The starting design is a 63-residue minibinder that sits against the circadian clock protein KaiB in two ways: its second strand pairs with a target strand, and its second helix lies across a target helix and a nearby loop.

Target sequence: MDEGDETVQSGTEPGENSYILRLYVAGQTRKSLAAFANLKKICEEHLQGRYKIEVVDLLEKPQLAKGDQILAIPTLVRQLPPPLKKIIGDLSNTEKVLVGLDLRPANQND

Starting design: GPPEKLMDYDEAVRFINSLKISRSFRRMLFRFAEDARDEGKYVYMEKRGNSVRLHASSEAAAQ

Predicted structure:
């Protein structure tokens, strides 16, 4: 009889990684509002329970665009998990967002 | 410290009004809360430095 659990398991919590998705906007421009609405829809339809959205309004602190290397507005950045991935625009193409940021929908069998 | 607390619409409105943010950013957060209310969901919002972290959930927070 082999009792061979030779692997030490640390006390990690079971669970799913949550995506941290940061959206850089500049006030209520048409593209920024569309990006926010589209991001909500993508998260609620495909990532339910596994996401947090962080919104940064560059009208409040424009210098953040330079420090965070944001070249266009709006920009969505997957902060977690690594590596960092970005997509620019109003996020109207759901598949482009999911594939471009490697976001795994909740109801896939993988 | 207190963890993520999900808010109903009235709680979210009070939280958003307490934030020191631009008028346009505040309107965006109100829109998020309104959409969640219209879908029967609760919201989480937390001011984190220069960002607001947020999500919506069908389940009320454990408090």
């Amino acid at each position: 009889m082999d009792e061979g659990d030779e692997t030490v398991q640390s006390g990690t919590e079971p669970g799913e990684n949550s995506y941290i998705l940061r959206l850089y906007v500049a006030g209520q421009t048409r593209k920024s509002l569309a990006a926010f609405a589209n991001l909500k829809k993508i998260c609620e339809e495909h990532l339910q329970g596994r996401y947090k959205i962080e919104v940064v309004d560059l009208l409040e602190k424009p210098q953040l665009a330079k420090g965070d290397q944001i070249l266009a507005i709006p920009t969505l950045v997957r902060q977690l998990p690594p590596p960092l991935k970005k997509i620019i625009g109003d996020l109207s193409n759901t598949e482009k967002v999911l594939v471009g940021l490697d976001l795994r929908p909740a109801n896939q069998n993988d | 410290g207190p963890p993520e607390k999900l808010m109903d619409y009235d709680e979210a409105v009070r939280f958003i009004n307490s934030l020191k943010i631009s008028r346009s950013f505040r309107r965006m957060l109100f829109r998020f809360a309104e959409d969640a209310r219209d879908e029967g969901k609760y919201v989480y919002m937390e001011k984190r430095g220069n960002s607001v972290r947020l999500h919506a959930s069908s389940e009320a927070a454990a408090q």

Every structure and binding outcome here comes from computation, and none from experiment. Mutations are always in the binder, and KaiB residues are marked "target".

Problem: I21, in a loop, grazes target E60, while L54, on the pairing strand, rests against target F36 and I53. What do I21→N and L54→F do?

Solution: Predicted binding is weaker. N21 hydrogen-bonds to target E60 and F54 also reaches target V55, so the contacts do not explain the loss. The start remains the running best.

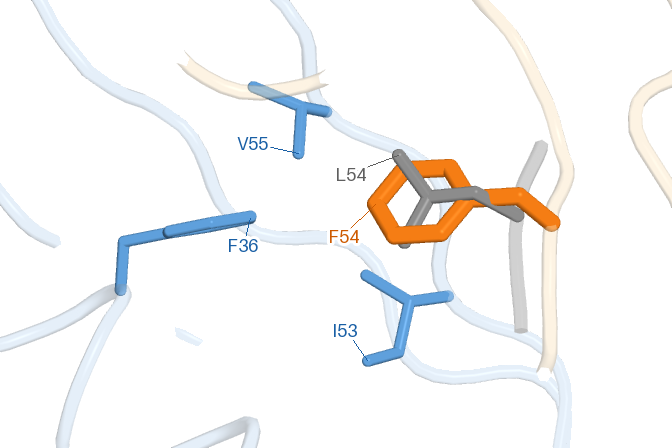
L54→F beside target F36, I53 and V55, with the old side chain gray, the new one orange and target residues blue. Each close-up shows one of several predicted models, with close polar atoms joined by dashes; the discussion ignores those that don't recur across predictions.

Problem: Loop residue S22 hydrogen-bonds to target D57 and has a backbone hydrogen bond with target E60. How does S22→H fare?

Solution: It is computed to be unfavorable and is dropped. H22 only brushes target D57, L59 and E60, probably because its ring cannot fit where the small hydroxyl bonds.

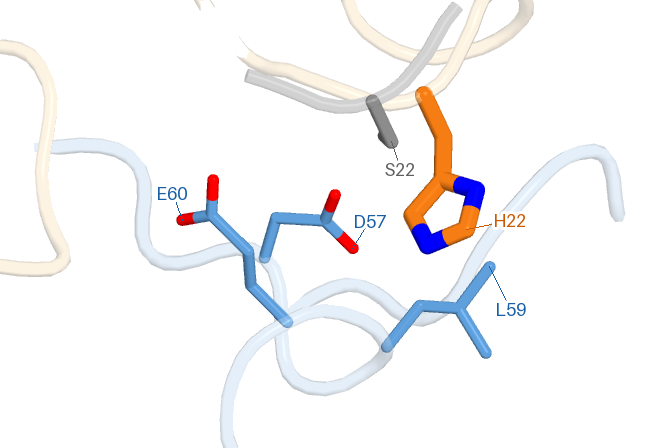
S22→H with target D57, L59 and E60.

Problem: Helix residue F25 lies on target V55 and D57. Strand residue R53 touches target I20 and K52 and salt-bridges target E54. What follows from F25→N and R53→Y?

Solution: Predicted affinity is far lower, and no reliable pose emerges. Losing both a nonpolar contact and a charge pair may be responsible. Neither mutation is kept.

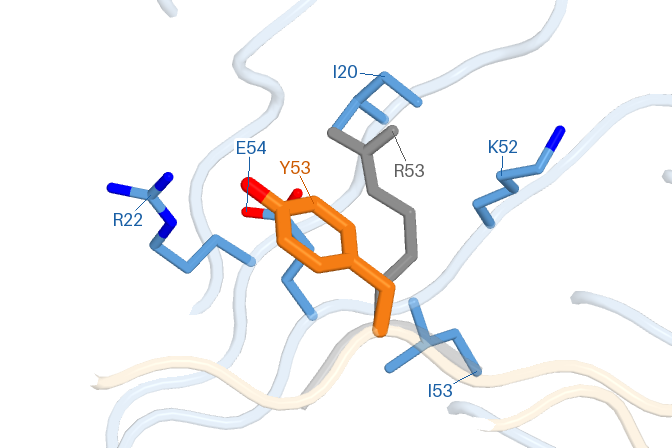
R53→Y laid onto the earlier pose, near target I20, K52 and E54.

Problem: S51, on the pairing strand, lightly touches target E54, V55 and V56. Does S51→G matter?

Solution: It is predicted to impair binding and is discarded. G51 loses the faint contact with target E54, and glycine's flexibility may loosen the strand.

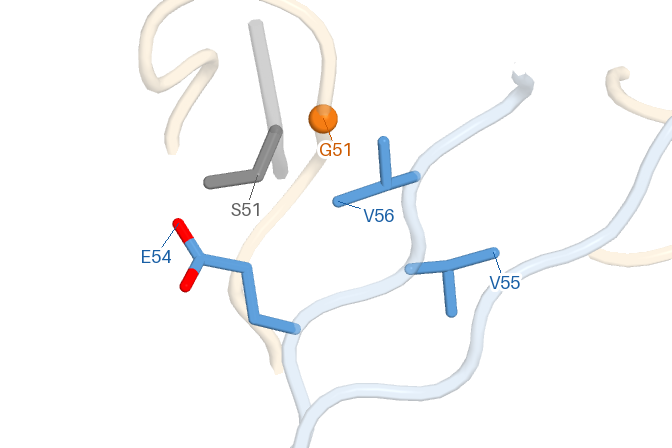
S51→G with target E54, V55 and V56.

Problem: Helix residue S24 sits against target G27 and Q28, and S51 skims target E54. What about S24→R with S51→D?

Solution: The variant is predicted to bind much more weakly and cannot be placed with confidence. Arginine may crowd the target loop, and aspartate may repel target E54. The running best stands.

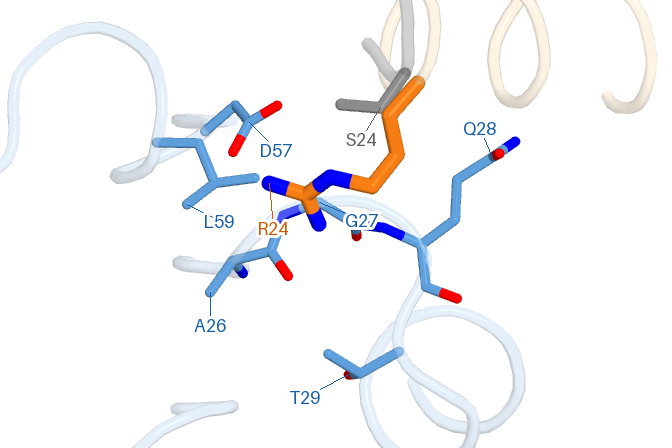
S24→R laid onto the earlier pose, near target G27, Q28 and D57.

Problem: What does S24→A do at that same contact with target G27 and Q28?

Solution: Predicted affinity is about the same, and serine stays. A24 touches both residues too, suggesting that the hydroxyl is dispensable.

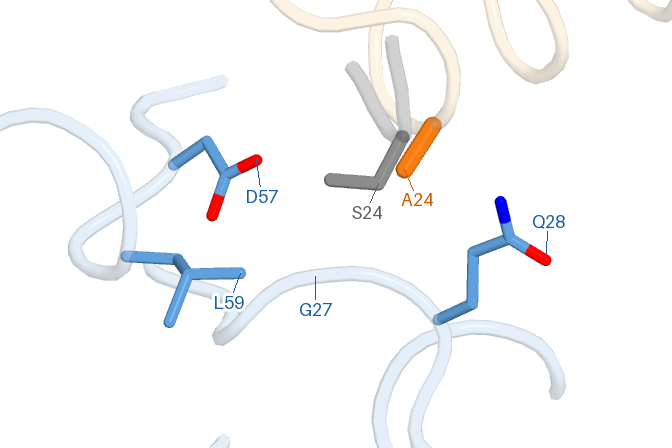
S24→A with target G27, Q28, D57 and L59.

Problem: Loop residue N50 touches target K61 and L64. Along the strand, R53 salt-bridges target E54, L54 meets target F36 and I53, and A56 has a backbone hydrogen bond with target Y51. What comes of N50→T, R53→I, L54→V and A56→M?

Solution: Predicted binding is stronger, and all four enter the running best. T50 touches target E60 and K61, I53 gives up the salt bridge, V54 keeps leucine's partners, and M56 adds target K40 and E44. Binder S51 now hydrogen-bonds to target E54. The β-branched isoleucine and valine may steady the strand while methionine covers more surface, but no single mutation can be credited.

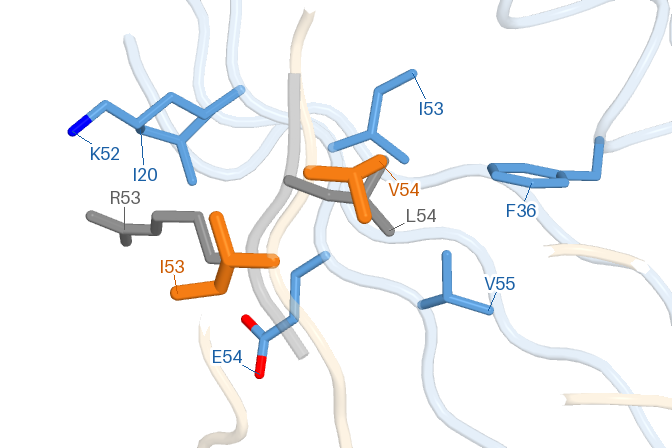
R53→I and L54→V with target F36, K52, I53 and E54.

Problem: In the helix, R23 grazes target Q28, and M28 lies on target L33 and F36. How do R23→H and M28→V fare?

Solution: They are computed to be strongly unfavorable, and both are dropped. H23 has no lasting contact, and V28 loses target L33. Valine's shorter reach and poor fit in helices may contribute.

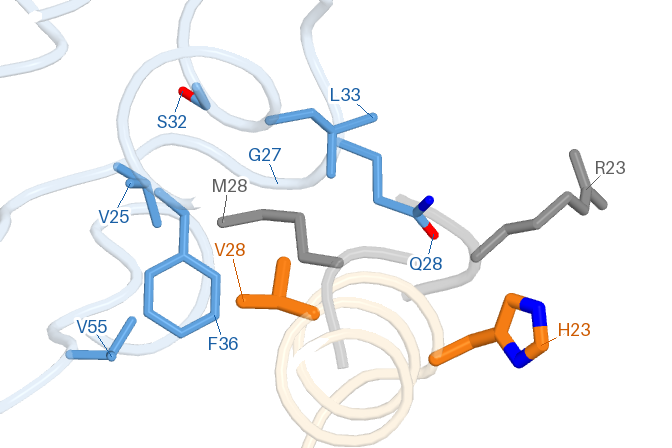
M28→V and R23→H with target Q28, L33 and F36.

Problem: Y44, on the binder's first strand, makes no consistent contact with KaiB. What does Y44→V do?

Solution: It is predicted to improve binding and is carried forward. V44 also stays off the target, but binder F25 regains target D57 and binder M28 regains target V25. The effect is presumably indirect.

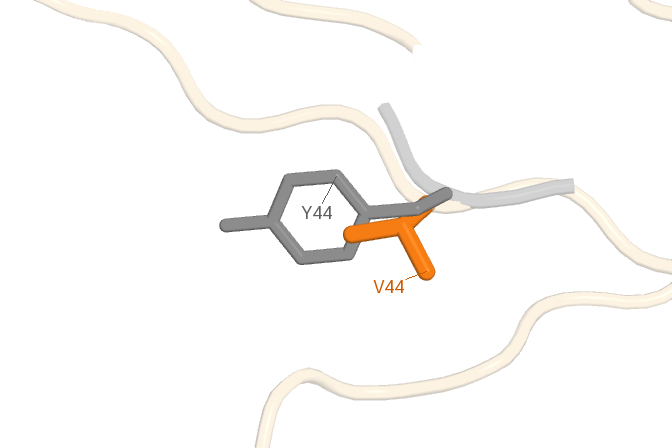
Y44→V, with no target residue close enough to draw.

Problem: Helix residue F32 covers target F36 and K40, and strand residue H55 lies along target Y51 and K52. What happens with F32→Q and H55→G?

Solution: Predicted binding is far weaker, with no dependable pose, so both are discarded. Removing the two rings probably costs packing, and glycine may also unsettle the strand.

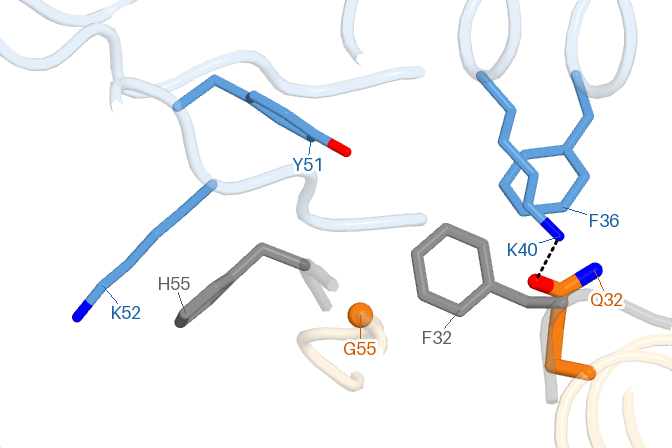
F32→Q and H55→G with target F36, K40, Y51 and K52.

Problem: S24 meets target G27 and Q28, and F25 meets target V55 and D57. What does pairing S24→A with F25→L do?

Solution: Predicted affinity is higher, giving a new running best. A24 keeps its partners, while L25 keeps only target V55. Binder R27 gains target L33 and M28 gains target S32, though V54 loses target F36. Since alanine alone makes little difference in an earlier step, leucine is the likelier cause, perhaps by letting the helix settle.

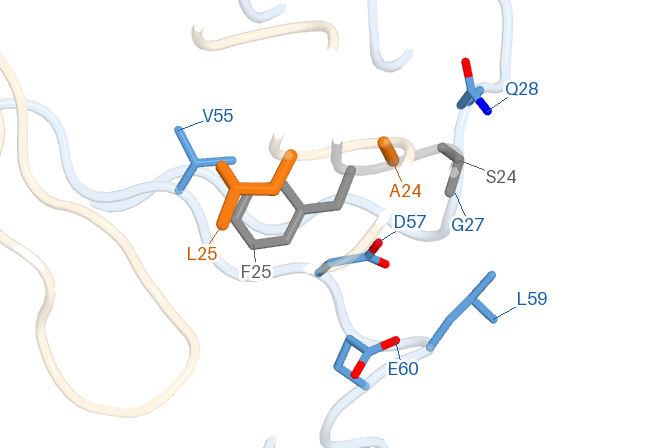
S24→A and F25→L with target G27, Q28, V55 and D57.

Problem: Loop residue K41 salt-bridges target E44, and V54 pairs with and rests on target I53. What follows from K41→N and V54→K?

Solution: This step is predicted to impair binding severely and is not kept. No trustworthy pose is found, plausibly because a salt bridge goes and a charge enters a nonpolar site.

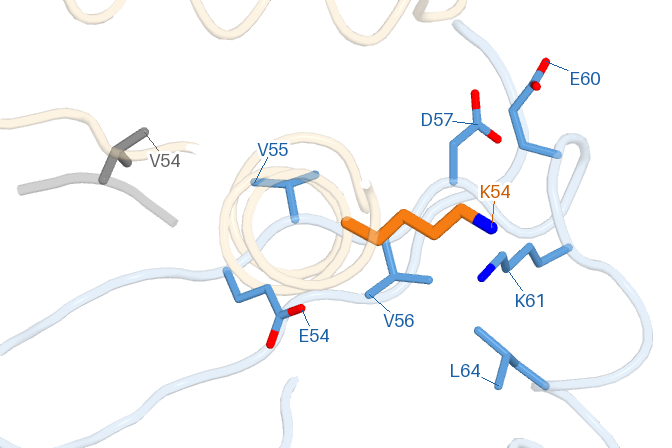
V54→K laid onto the earlier pose, with target E54, V55, V56 and D57.

Problem: R23 skims target Q28, and H55 touches target Y51 and K52. What do R23→P and H55→W bring?

Solution: Predicted binding is essentially unchanged, and neither is adopted. P23 still skims target Q28. W55 adds target E13 and P14, so a wider footprint need not mean a gain.

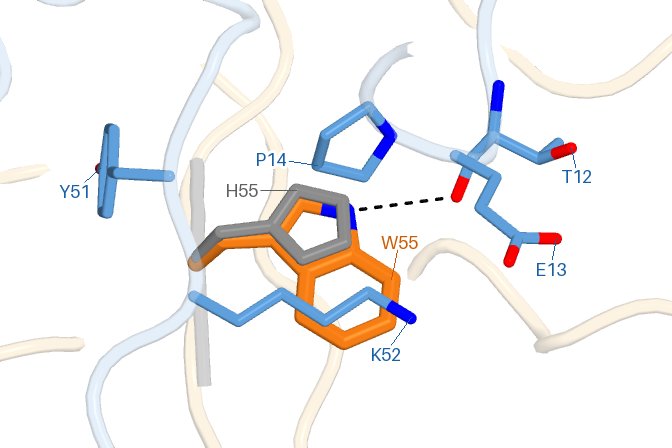
H55→W with target E13, P14, Y51 and K52.

Problem: In the helix, R27 hydrogen-bonds to target Q28 and touches target L33, while F30 has no stable target contact. How do R27→S and F30→Y fare?

Solution: Predicted affinity hardly moves, and the running best stands. S27 only brushes target Q28 and Y30 stays off the interface, suggesting that arginine's contacts are worth little.

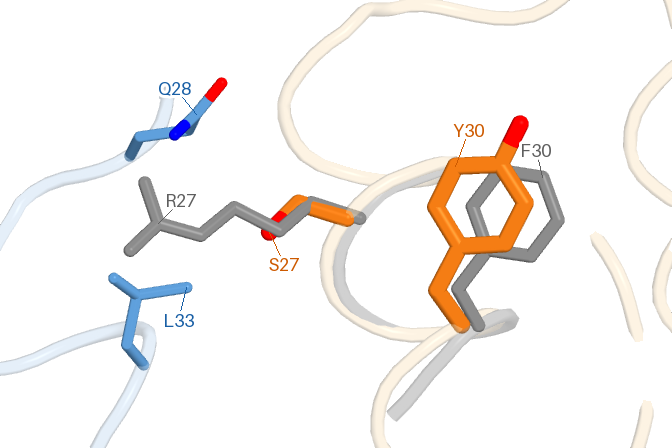
R27→S and F30→Y with target Q28 and L33.

Problem: S22 hydrogen-bonds to target D57 and touches target E60. S51 hydrogen-bonds to target E54 and touches target V56. What about S22→T with S51→K?

Solution: The pair is computed to be favorable and joins the running best. T22 preserves serine's contacts, and binder L25 gains target D57. K51 salt-bridges target E54, which may outweigh its closeness to the positive target R22, although the two mutations are not tested apart.

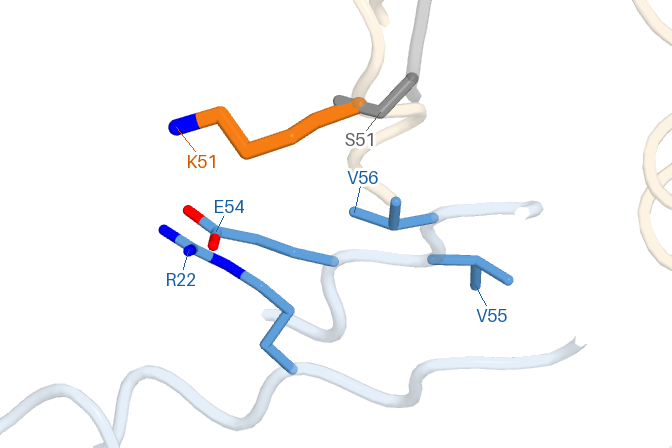
S51→K with target R22, E54, V55 and V56.

Problem: Along the helix, A24 meets target G27 and Q28, L25 target V55 and D57, R27 target Q28 and L33, and F32 target F36 and K40. What comes of A24→R, L25→R, R27→L and F32→V?

Solution: The variant is predicted to bind far more weakly and is dropped. Its pose is uncertain, but bulky charges at snug sites and the loss of an aromatic ring are plausible causes.

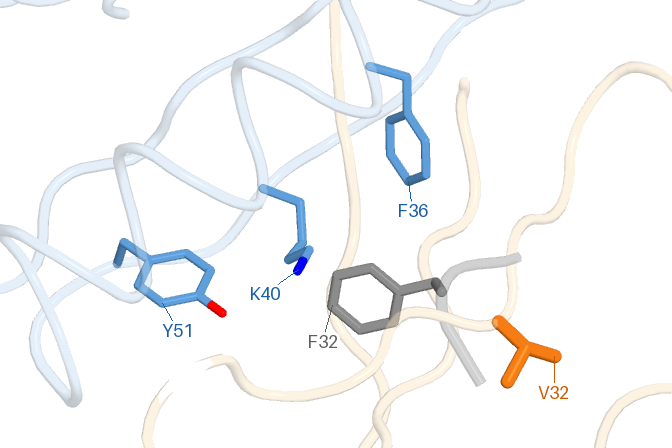
F32→V laid onto the earlier pose, near target F36, K40 and Y51.

Problem: R27 contacts target Q28 and L33, and T50 rests on target K61 and L64. What do R27→A and T50→N do?

Solution: Predicted binding stays about level, so neither is kept. A27 just grazes target Q28, N50 retains threonine's partners, and binder V52 gains packing against target V55. Both positions appear tolerant.

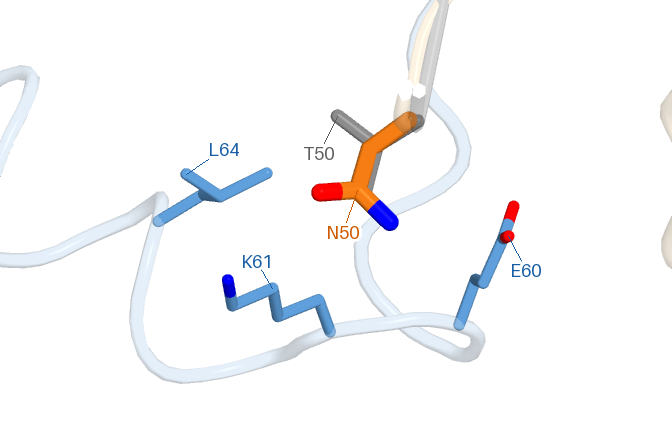
T50→N with target E60, K61 and L64.

The overall best design carries S22→T, S24→A, F25→L, Y44→V, N50→T, S51→K, R53→I, L54→V and A56→M. Its predicted affinity is far higher than that of the start, and its interface is modelled with confidence.

Final design: GPPEKLMDYDEAVRFINSLKITRALRRMLFRFAEDARDEGKYVVMEKRGTKVIVHMSSEAAAQ

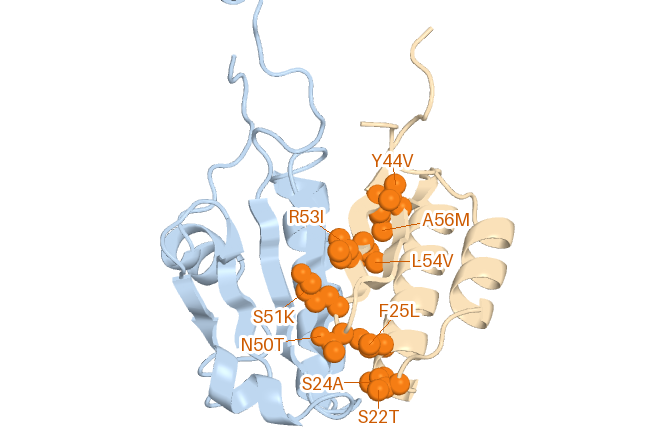
The whole final complex, with KaiB pale blue, the binder pale orange and side chains that differ from the start as orange spheres.

The predictions favor a binder strand whose positions 52, 54 and 56 make backbone hydrogen bonds with target V55, I53 and Y51. The preferred combination has β-branched nonpolar residues at 52 to 54 and methionine at 56, reaching target K40 and E44. On the helix, they favor a small residue at 24, leucine at 25 against target V55, and methionine at 28 and phenylalanine at 32 around target F36.

At the rim, they favor a small hydroxyl side chain at 22 for target D57, along with complementary charges: binder E4, D35, K41 and K51 opposite target K52, K40, E44 and E54. Away from the interface, valine is preferred to tyrosine at 44, while 27 and 50 seem flexible. The changes to avoid, mostly inferred from combined mutations, are glycine in the pairing strand, histidine at 22, long charged residues at 24, 25 or 54, an acid at 51, and smaller or polar replacements at 28 and 32.